Minibinder variants against a Mucilaginibacter DUF5640 domain-containing protein

The feature to look for first on this target is a tyrosine near the end of a polar loop, with a phenylalanine on the strand just before that loop and a glutamate just after the tyrosine. Together they offer an aromatic surface with a negative charge at its edge. The target is a DUF5640 domain-containing protein from Mucilaginibacter, and the binder is a 63-residue minibinder whose two helices lie against it. Everything here is computed: the structures and the verdicts on binding both come from a model's reading of the interface, and nothing was measured.

Target sequence: MTRALLLIATVCFLSACTKTDVLDGSIFGKYELRATYGGFSYHYDKFSPGNGSIFQFKSDSTYNRYAGDAIAASGKYHIKITNTEGGVRYGTIAFNTSDYREAFRIKGDTITIGTTVTDGIASEYVKLK
Starting binder sequence: SKKAILLSLENIYQGLKDILENLYSEKKKNKGDGEKVKIIDRKIAIVKEMIRIVRYLIYLVRQ

The predicted pose of the binder on its target:
């Protein structure tokens, strides 16, 4: 019983570690802005497809942010997942520096960057095909 | 239109966050140079205030 319990715990630990700390390839791709919410008076605003506000995450840990046809920013990104609950992976994201991190979450094909804490604005991006 | 303005303000908001991220990166690179850090901290404070202003503009447009 003790050996079987230890083996089960070891397998569960390895599985939990790979599920909670490692991003799979499903995050890579382009994501276009579809909504913002929070801020003063806490509104939910929707944006049409084709608006050109895009984050692109690449497998080499680099990103582009587009504003229309122009690259508005680029560099390295680092995502750290700290909790998974209700099909949502929660964590933080940093761009080009680990000292400034923003709230990050992903559910299915939707990524949200930012928090509504202290009148912040959260921005939702949906994966493009 | 209202939606076009909100999109533009979101792009500006993201641009200000890009600048803020670069300033924190520069602060880290200049760790130990107190004069440079003071200047960078002033720039960070200004950008944070600009972010607050953009949040307020978004609020006004939403009305």
């Amino acid at each position: 019983m003790t050996r079987a319990l230890l083996l089960i715990a070891t397998v569960c630990f390895l599985s939990a570690c790979t599920k909670t700390d490692v991003l799979d390839g499903s995050i890579f791709g382009k994501y276009e802005l579809r909504a913002t919410y929070g801020g003063f008076s806490y509104h939910y605003d929707k944006f049409s497809p084709g608006n050109g506000s895009i984050f692109q995450f690449k497998s080499d840990s680099t990103y582009n942010r587009y504003a229309g046809d122009a690259i508005a920013a680029s560099g390295k990104y680092h995502i750290k997942i700290t909790n998974t609950e209700g099909g949502v992976r929660y964590g933080t994201i940093a761009f080009n520096t680990s000292d400034y991190r923003e709230a990050f979450r992903i559910k299915g094909d939707t990524i949200t960057i930012g928090t509504t804490v202290t009148d912040g604005i959260a921005s939702e991006y949906v994966k493009l095909k | 239109s209202k939606k076009a303005i909100l999109l533009s303000l979101e792009n500006i908001y993201q641009g200000l966050k890009d600048i803020l991220e670069n300033l924190y990166s520069e602060k880290k690179k200049n760790k130990g140079d107190g004069e440079k850090v003071k200047i960078i901290d002033r720039k960070i404070a200004i950008v944070k205030e600009m972010i607050r202003i953009v949040r307020y503009l978004i609020y006004l447009v939403r009305q």

The tyrosine is the target's Y100, its neighbors F95 and E102. In the starting design, the binder's L20, E21 and Y24 on helix 1 all met Y100. Further along that helix, the binder's D18 paired with the target's R65, Y13 met I121, and L6 and L7 covered F47. Helix 2 added R55 and Y59 around the target's F40, and R62 beside D45.

The first variant was E21F + K29E, both on helix 1. The binder's E21 had lain against the target's F95 and Y100, with its negative charge uncomfortably near E102, while K29 had no lasting contact. The variant is more likely to bind, by the model, and became the current lead. F21 covered A94, F95, Y100 and E102, and E29 hydrogen-bonded to T97. Removing a like charge from beside E102 probably helped, though the two swaps were not separated.

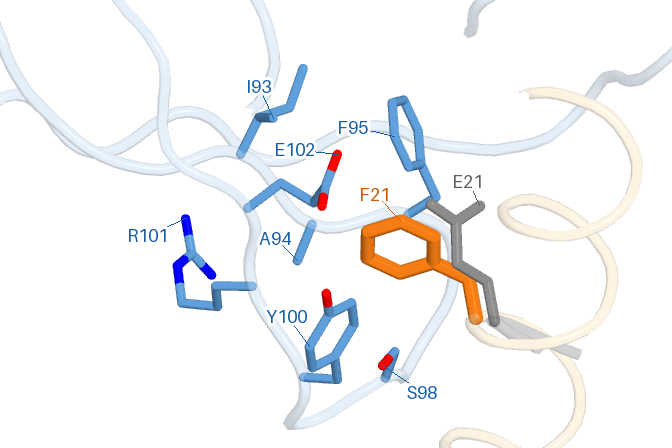
E21F on the binder, with the target's F95, Y100 and E102 among the residues drawn; the old side chain is gray, the new one orange and the target's residues blue. Dashes in these pictures mark polar contacts in a single prediction; only those that persist from model to model count as bonds in the text.

Next came K28F + Y56L. The binder's K28, on helix 1, held a salt bridge with the target's D99, and Y56, on helix 2, lay against F40. By the model this variant is less likely to bind, and the lead stayed. F28 shifted to T97, while L56 still met F40. Phenylalanine cannot answer the charge of D99, which is the likelier cost, but Y56L may have contributed.

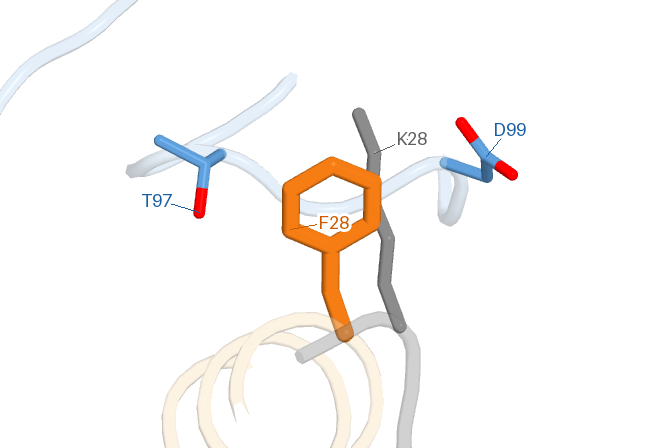
K28F on the binder, with the target's T97 and D99.

D18N tested the middle of helix 1, where the binder's D18 made a salt bridge with the target's R65 and rested on A73. The model rates it less likely to bind, so D18 was kept. N18 still rested on A73 and gained a hydrogen bond to the target's Y63. Since asparagine is close to aspartate in size, the lost negative charge opposite R65 is the probable reason.

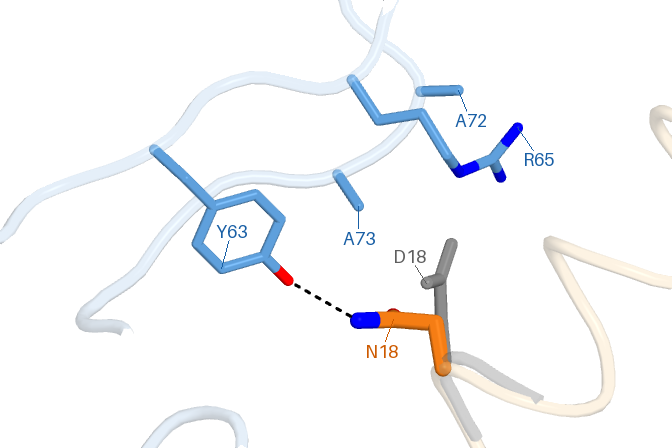
D18N on the binder, with the target's Y63, R65, A72 and A73.

Y59T was made on helix 2, where the binder's Y59 lay over the target's F40 and S41. The variant is about as likely to bind as before, by the model, and was not carried forward. T59 hardly reached either residue, yet the binder's R55 picked up a hydrogen bond to the backbone of T118. That new bond may have offset the lost tyrosine contact.

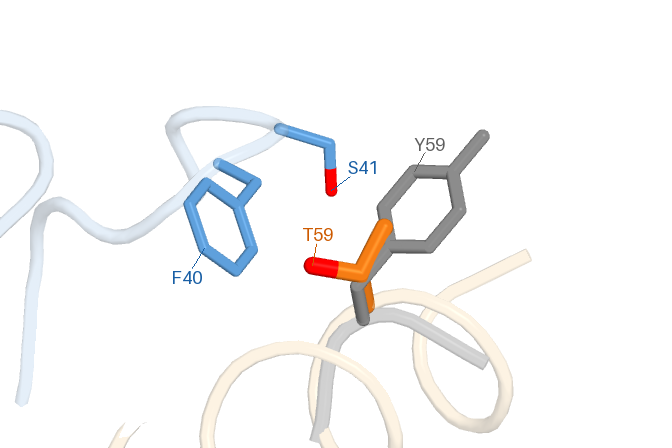
Y59T on the binder, with the target's F40 and S41.

F21W + S25D returned to the aromatic patch. In the current lead, F21 covered the target's A94, F95, Y100 and E102, and S25 hydrogen-bonded to T97 and to the backbone of T97 and S98. The variant is less likely to bind, by the model, and was dropped. W21 kept F95, Y100 and E102 but not A94; D25 kept its bonds to T97 but lost the one to S98, and the binder's N22 let go of N96. A new negative charge on a loop that already carries D99 may have hurt, but the contacts do not say which swap mattered.

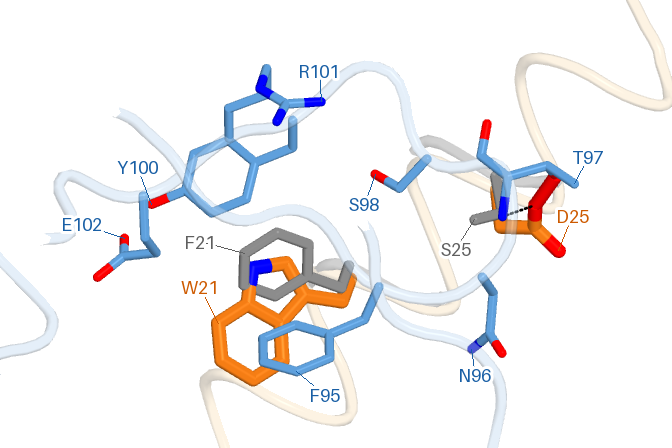
F21W + S25D on the binder, with the target's F95, T97, S98, Y100 and E102 among the residues drawn.

K17P replaced a helix 1 lysine that held a salt bridge with the target's E102. This variant is far less likely to bind, by the model, and the lead was unchanged. The model found no placement it could trust, so there are no new contacts to read. Proline both removes the positive charge and disrupts a helix when placed in its middle, and either could account for the loss.

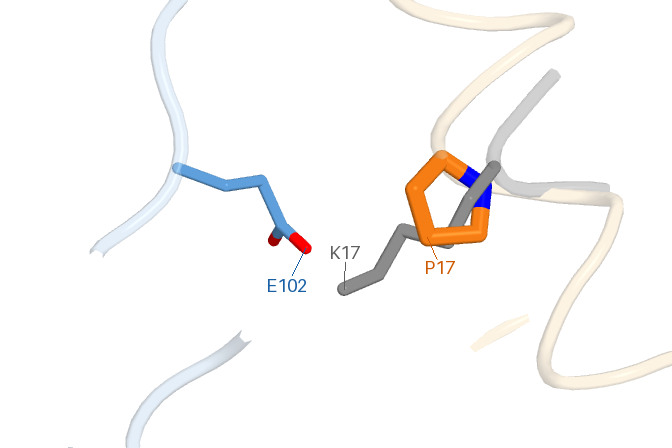
K17P on the binder, laid onto the earlier design's pose, with the target's E102.

L7D + N22S + I58V touched both helices. On helix 1, the binder's L7 packed against the target's F47 and N51, and N22 hydrogen-bonded to N96; on helix 2, I58 met I121. The result is far less likely to bind, by the model, and was not kept. The binder settled in a different pose, with D7 bonded to S41, S22 touching nothing lasting and V58 against F40. Putting a charge where a leucine had covered a phenylalanine is a plausible cause, but three swaps moved together.

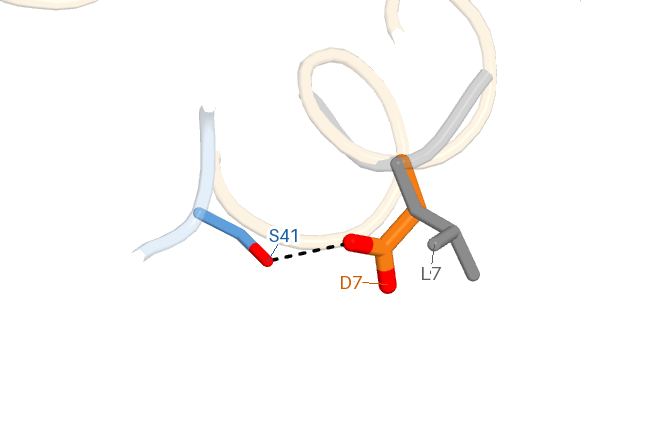
L7D on the binder, with the old binder laid onto the new pose and the target's S41 drawn.

D18K reversed the charge at the binder position that paired with the target's R65 and rested on A73. By the model it is far less likely to bind, and D18 remained. No dependable placement came out. Lysine and arginine are both positive, so repulsion where there had been attraction is the natural inference.

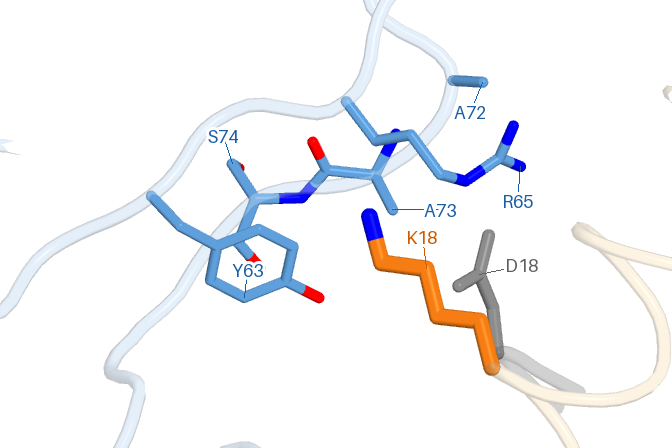
D18K on the binder, laid onto the earlier design's pose, with the target's Y63, R65, A72, A73 and S74.

Y13E + S25L changed two more helix 1 positions. The binder's Y13 sat on the target's I121, and S25 bonded to T97 and to the backbone of T97 and S98. The variant is far less likely to bind, by the model, and went no further. Again there was no reliable pose. Both swaps mismatch polarity, a charge against an isoleucine and an oily side chain against a polar loop, and their shares cannot be told apart.

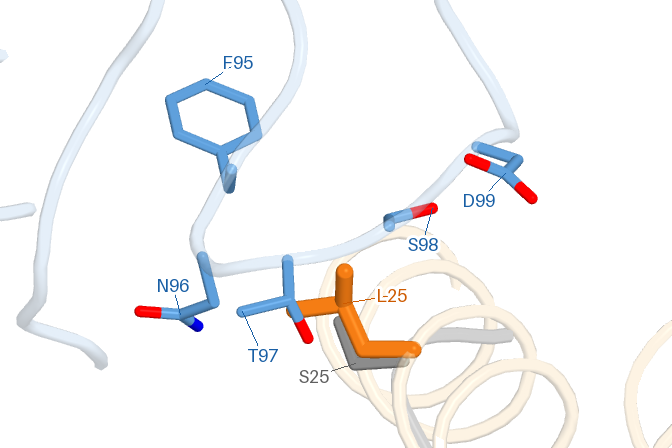
S25L on the binder, laid onto the earlier design's pose, with the target's F95, N96, T97, S98 and D99.

E10M + D18V + E29S came next, all on helix 1. The binder's E10 lay on the target's T36 and hydrogen-bonded to S123, D18 paired with R65, and E29 bonded to T97. This variant is less likely to bind, by the model, and the lead held. M10 touched T36 and I121, V18 kept only A73, and S29 made no lasting contact. Three polar or charged links were lost together; the missing charge opposite R65 is one likely part of the cost.

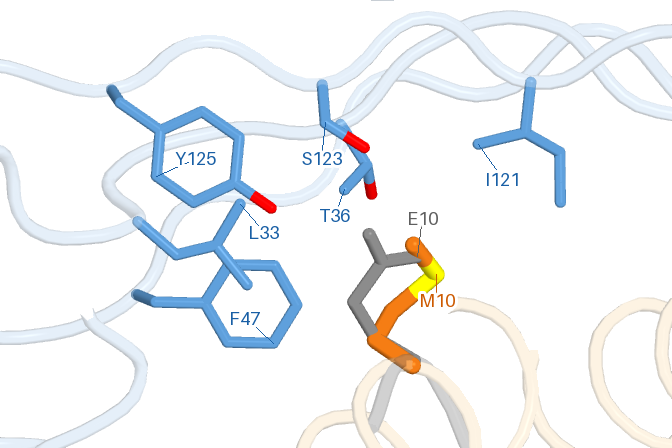
E10M on the binder, with the target's T36, I121 and S123 among the residues drawn.

N11V + D18W removed the binder's hydrogen bond from N11 to the target's S53 and, again, the D18 pairing with R65. The variant is far less likely to bind, by the model, and was set aside. It had no trustworthy pose. Tryptophan is bulky and uncharged, so it cannot pair with R65, though N11V may share the blame.

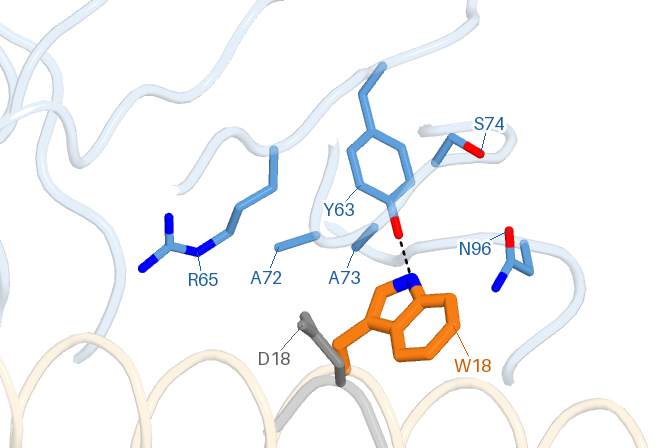
D18W on the binder, with the target's Y63, R65, A72, A73, S74 and N96.

S25Q was tried alone, at the helix 1 position bonded to the target's T97 and to the backbone of T97 and S98. The model sees no real change in the likelihood of binding, and S25 stayed in the lead. Q25 kept a hydrogen bond to T97 and lay against N96 and T97, but gave up the backbone bonds. A longer side chain that is still polar and neutral seems to suit this loop about equally well.

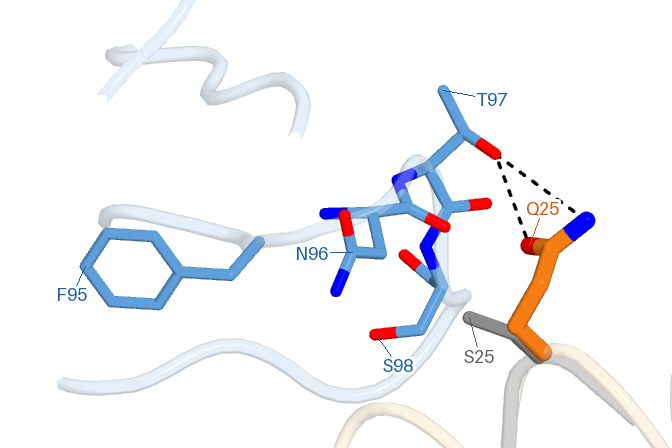
S25Q on the binder, with the target's F95, N96, T97 and S98.

E10H was a single swap on helix 1, where the binder's E10 lay on the target's T36 and bonded to S123. It is more likely to bind, by the model, and became the current lead. H10 lay on L33 and hydrogen-bonded to both S53 and Y125. The binder's K17 also gained a bond to Y100, while S25 lost its side-chain bond to T97. Histidine offers a ring and polar atoms at once, which probably suits this mix of oily and hydroxyl-bearing residues.

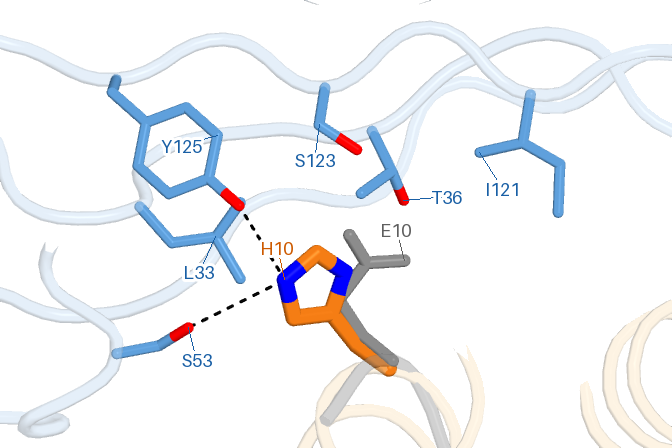
E10H on the binder, with the target's L33, T36, S53, I121, S123 and Y125.

D18N was repeated on the new lead, where the binder's D18 still paired with the target's R65 and rested on A73. Once more it is less likely to bind, by the model, and was not adopted. N18 again bonded to Y63 and kept A73. S25 regained its bond to T97 as E29 lost its own. The same result on two backgrounds strengthens the inference that charge matters here.

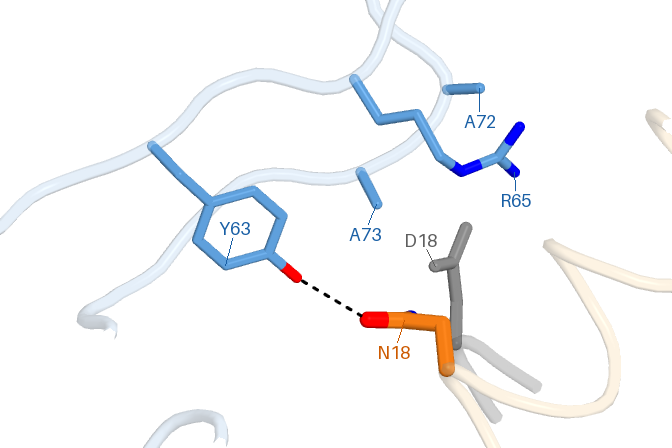
D18N on the binder in the newer lead, with the target's Y63, R65, A72 and A73.

D18Y put an aromatic ring at that same helix 1 position, again in place of the pairing with the target's R65. The variant is far less likely to bind, by the model, so the lead stood. Y18 still met A73, but H10 lost its bond to S53 and E29 its bond to T97. A neutral, larger side chain gives up the charge pairing and may also crowd the spot.

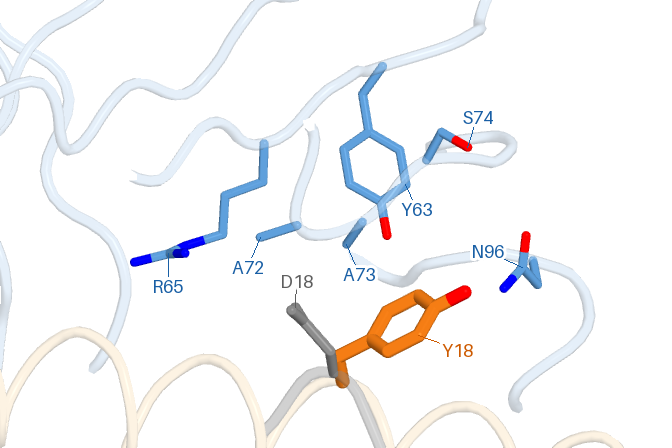
D18Y on the binder, with the target's Y63, R65, A72, A73, S74 and N96.

F21T + S25Q + R62N combined two helix 1 swaps with one on helix 2. The binder's F21 covered the target's A94, F95, Y100 and E102; S25 bonded to the backbone of T97 and S98; R62 held a salt bridge with D45 and lay on H43. The variant is more likely to bind, by the model, and became the current lead. T21 met F95 and S98, Q25 met T97 and S98, and N62 kept H43 and hydrogen-bonded to D45. K28 also gained a bond to the backbone of T97, although K17 lost its bond to Y100 and N22 its bond to N96. The contacts do not show which swap brought the gain.

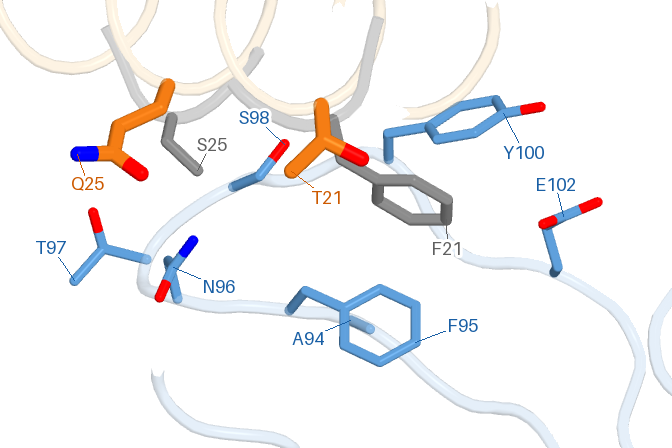
F21T + S25Q on the binder, with the target's F95, T97, S98, Y100 and E102 among the residues drawn.

K3E + L20E + Y56A spanned both helices. The binder's K3 only grazed the target's K46 and F47, L20 packed on Y100, and Y56 lay on F40. This variant is far less likely to bind, by the model, and was not carried forward. E3 gained hydrogen bonds to S48, E20 still touched Y100 and bonded to it, and A56 still met F40, but K17 no longer lay against E102. The new contacts alone do not explain so large a drop; trading an oily leucine for a charge at Y100 is a possible factor.

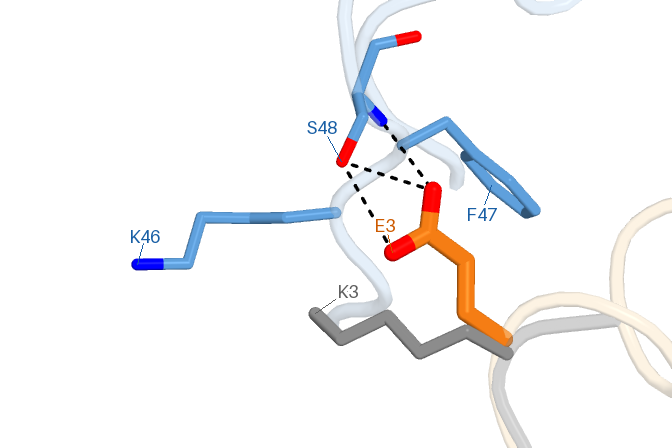
K3E on the binder, with the target's K46, F47 and S48.

The best design overall was therefore the lead set by F21T + S25Q + R62N. Relative to the start it carries E10H + E21T + S25Q + K29E + R62N, and it is far more likely to bind, by the model.

Final binder sequence: SKKAILLSLHNIYQGLKDILTNLYQEKKENKGDGEKVKIIDRKIAIVKEMIRIVRYLIYLVNQ

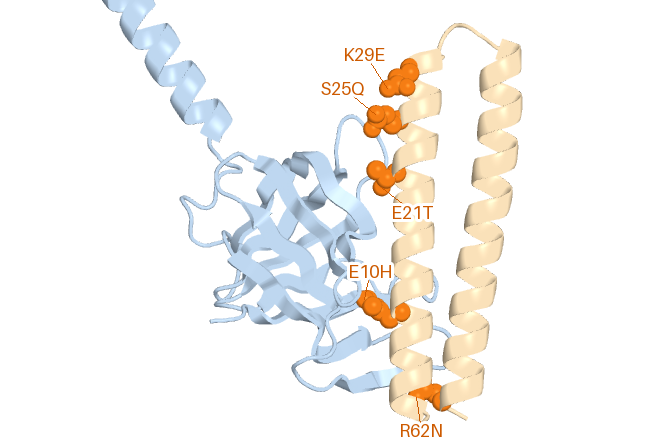
The whole final complex, with the target pale blue, the binder pale orange and the side chains that differ from the start shown as orange spheres.

What this target wants, as far as the predictions go, is a helix that matches its charges and covers its oily patches. The clearest demand is a negative side chain at binder position 18, facing the target's R65: asparagine alone was worse twice, and lysine and tyrosine alone were much worse. Position 17 favors a lysine for E102, and proline should be avoided there. Position 28 also appears to want a positive charge near D99, though its only test was paired with another swap.

At position 10, histidine is the best-supported choice, since it improved the prediction by itself. Position 25 favors a neutral, polar side chain facing the T97 loop; serine and glutamine scored alike when compared directly, while aspartate and leucine appeared only in losing combinations. Position 21 is less settled. Phenylalanine and threonine both came with gains, so an aromatic ring is not essential, and it seems sensible to keep negative charge away from E102.

Oily or aromatic side chains at positions 6, 7, 13 and 20 cover F47, I121 and Y100, and the predictions favor keeping charges out of 7, 13 and 20, with the caution that each was tested only alongside other swaps. On helix 2, position 59 tolerated a smaller residue, and position 62 can meet D45 with either arginine or asparagine.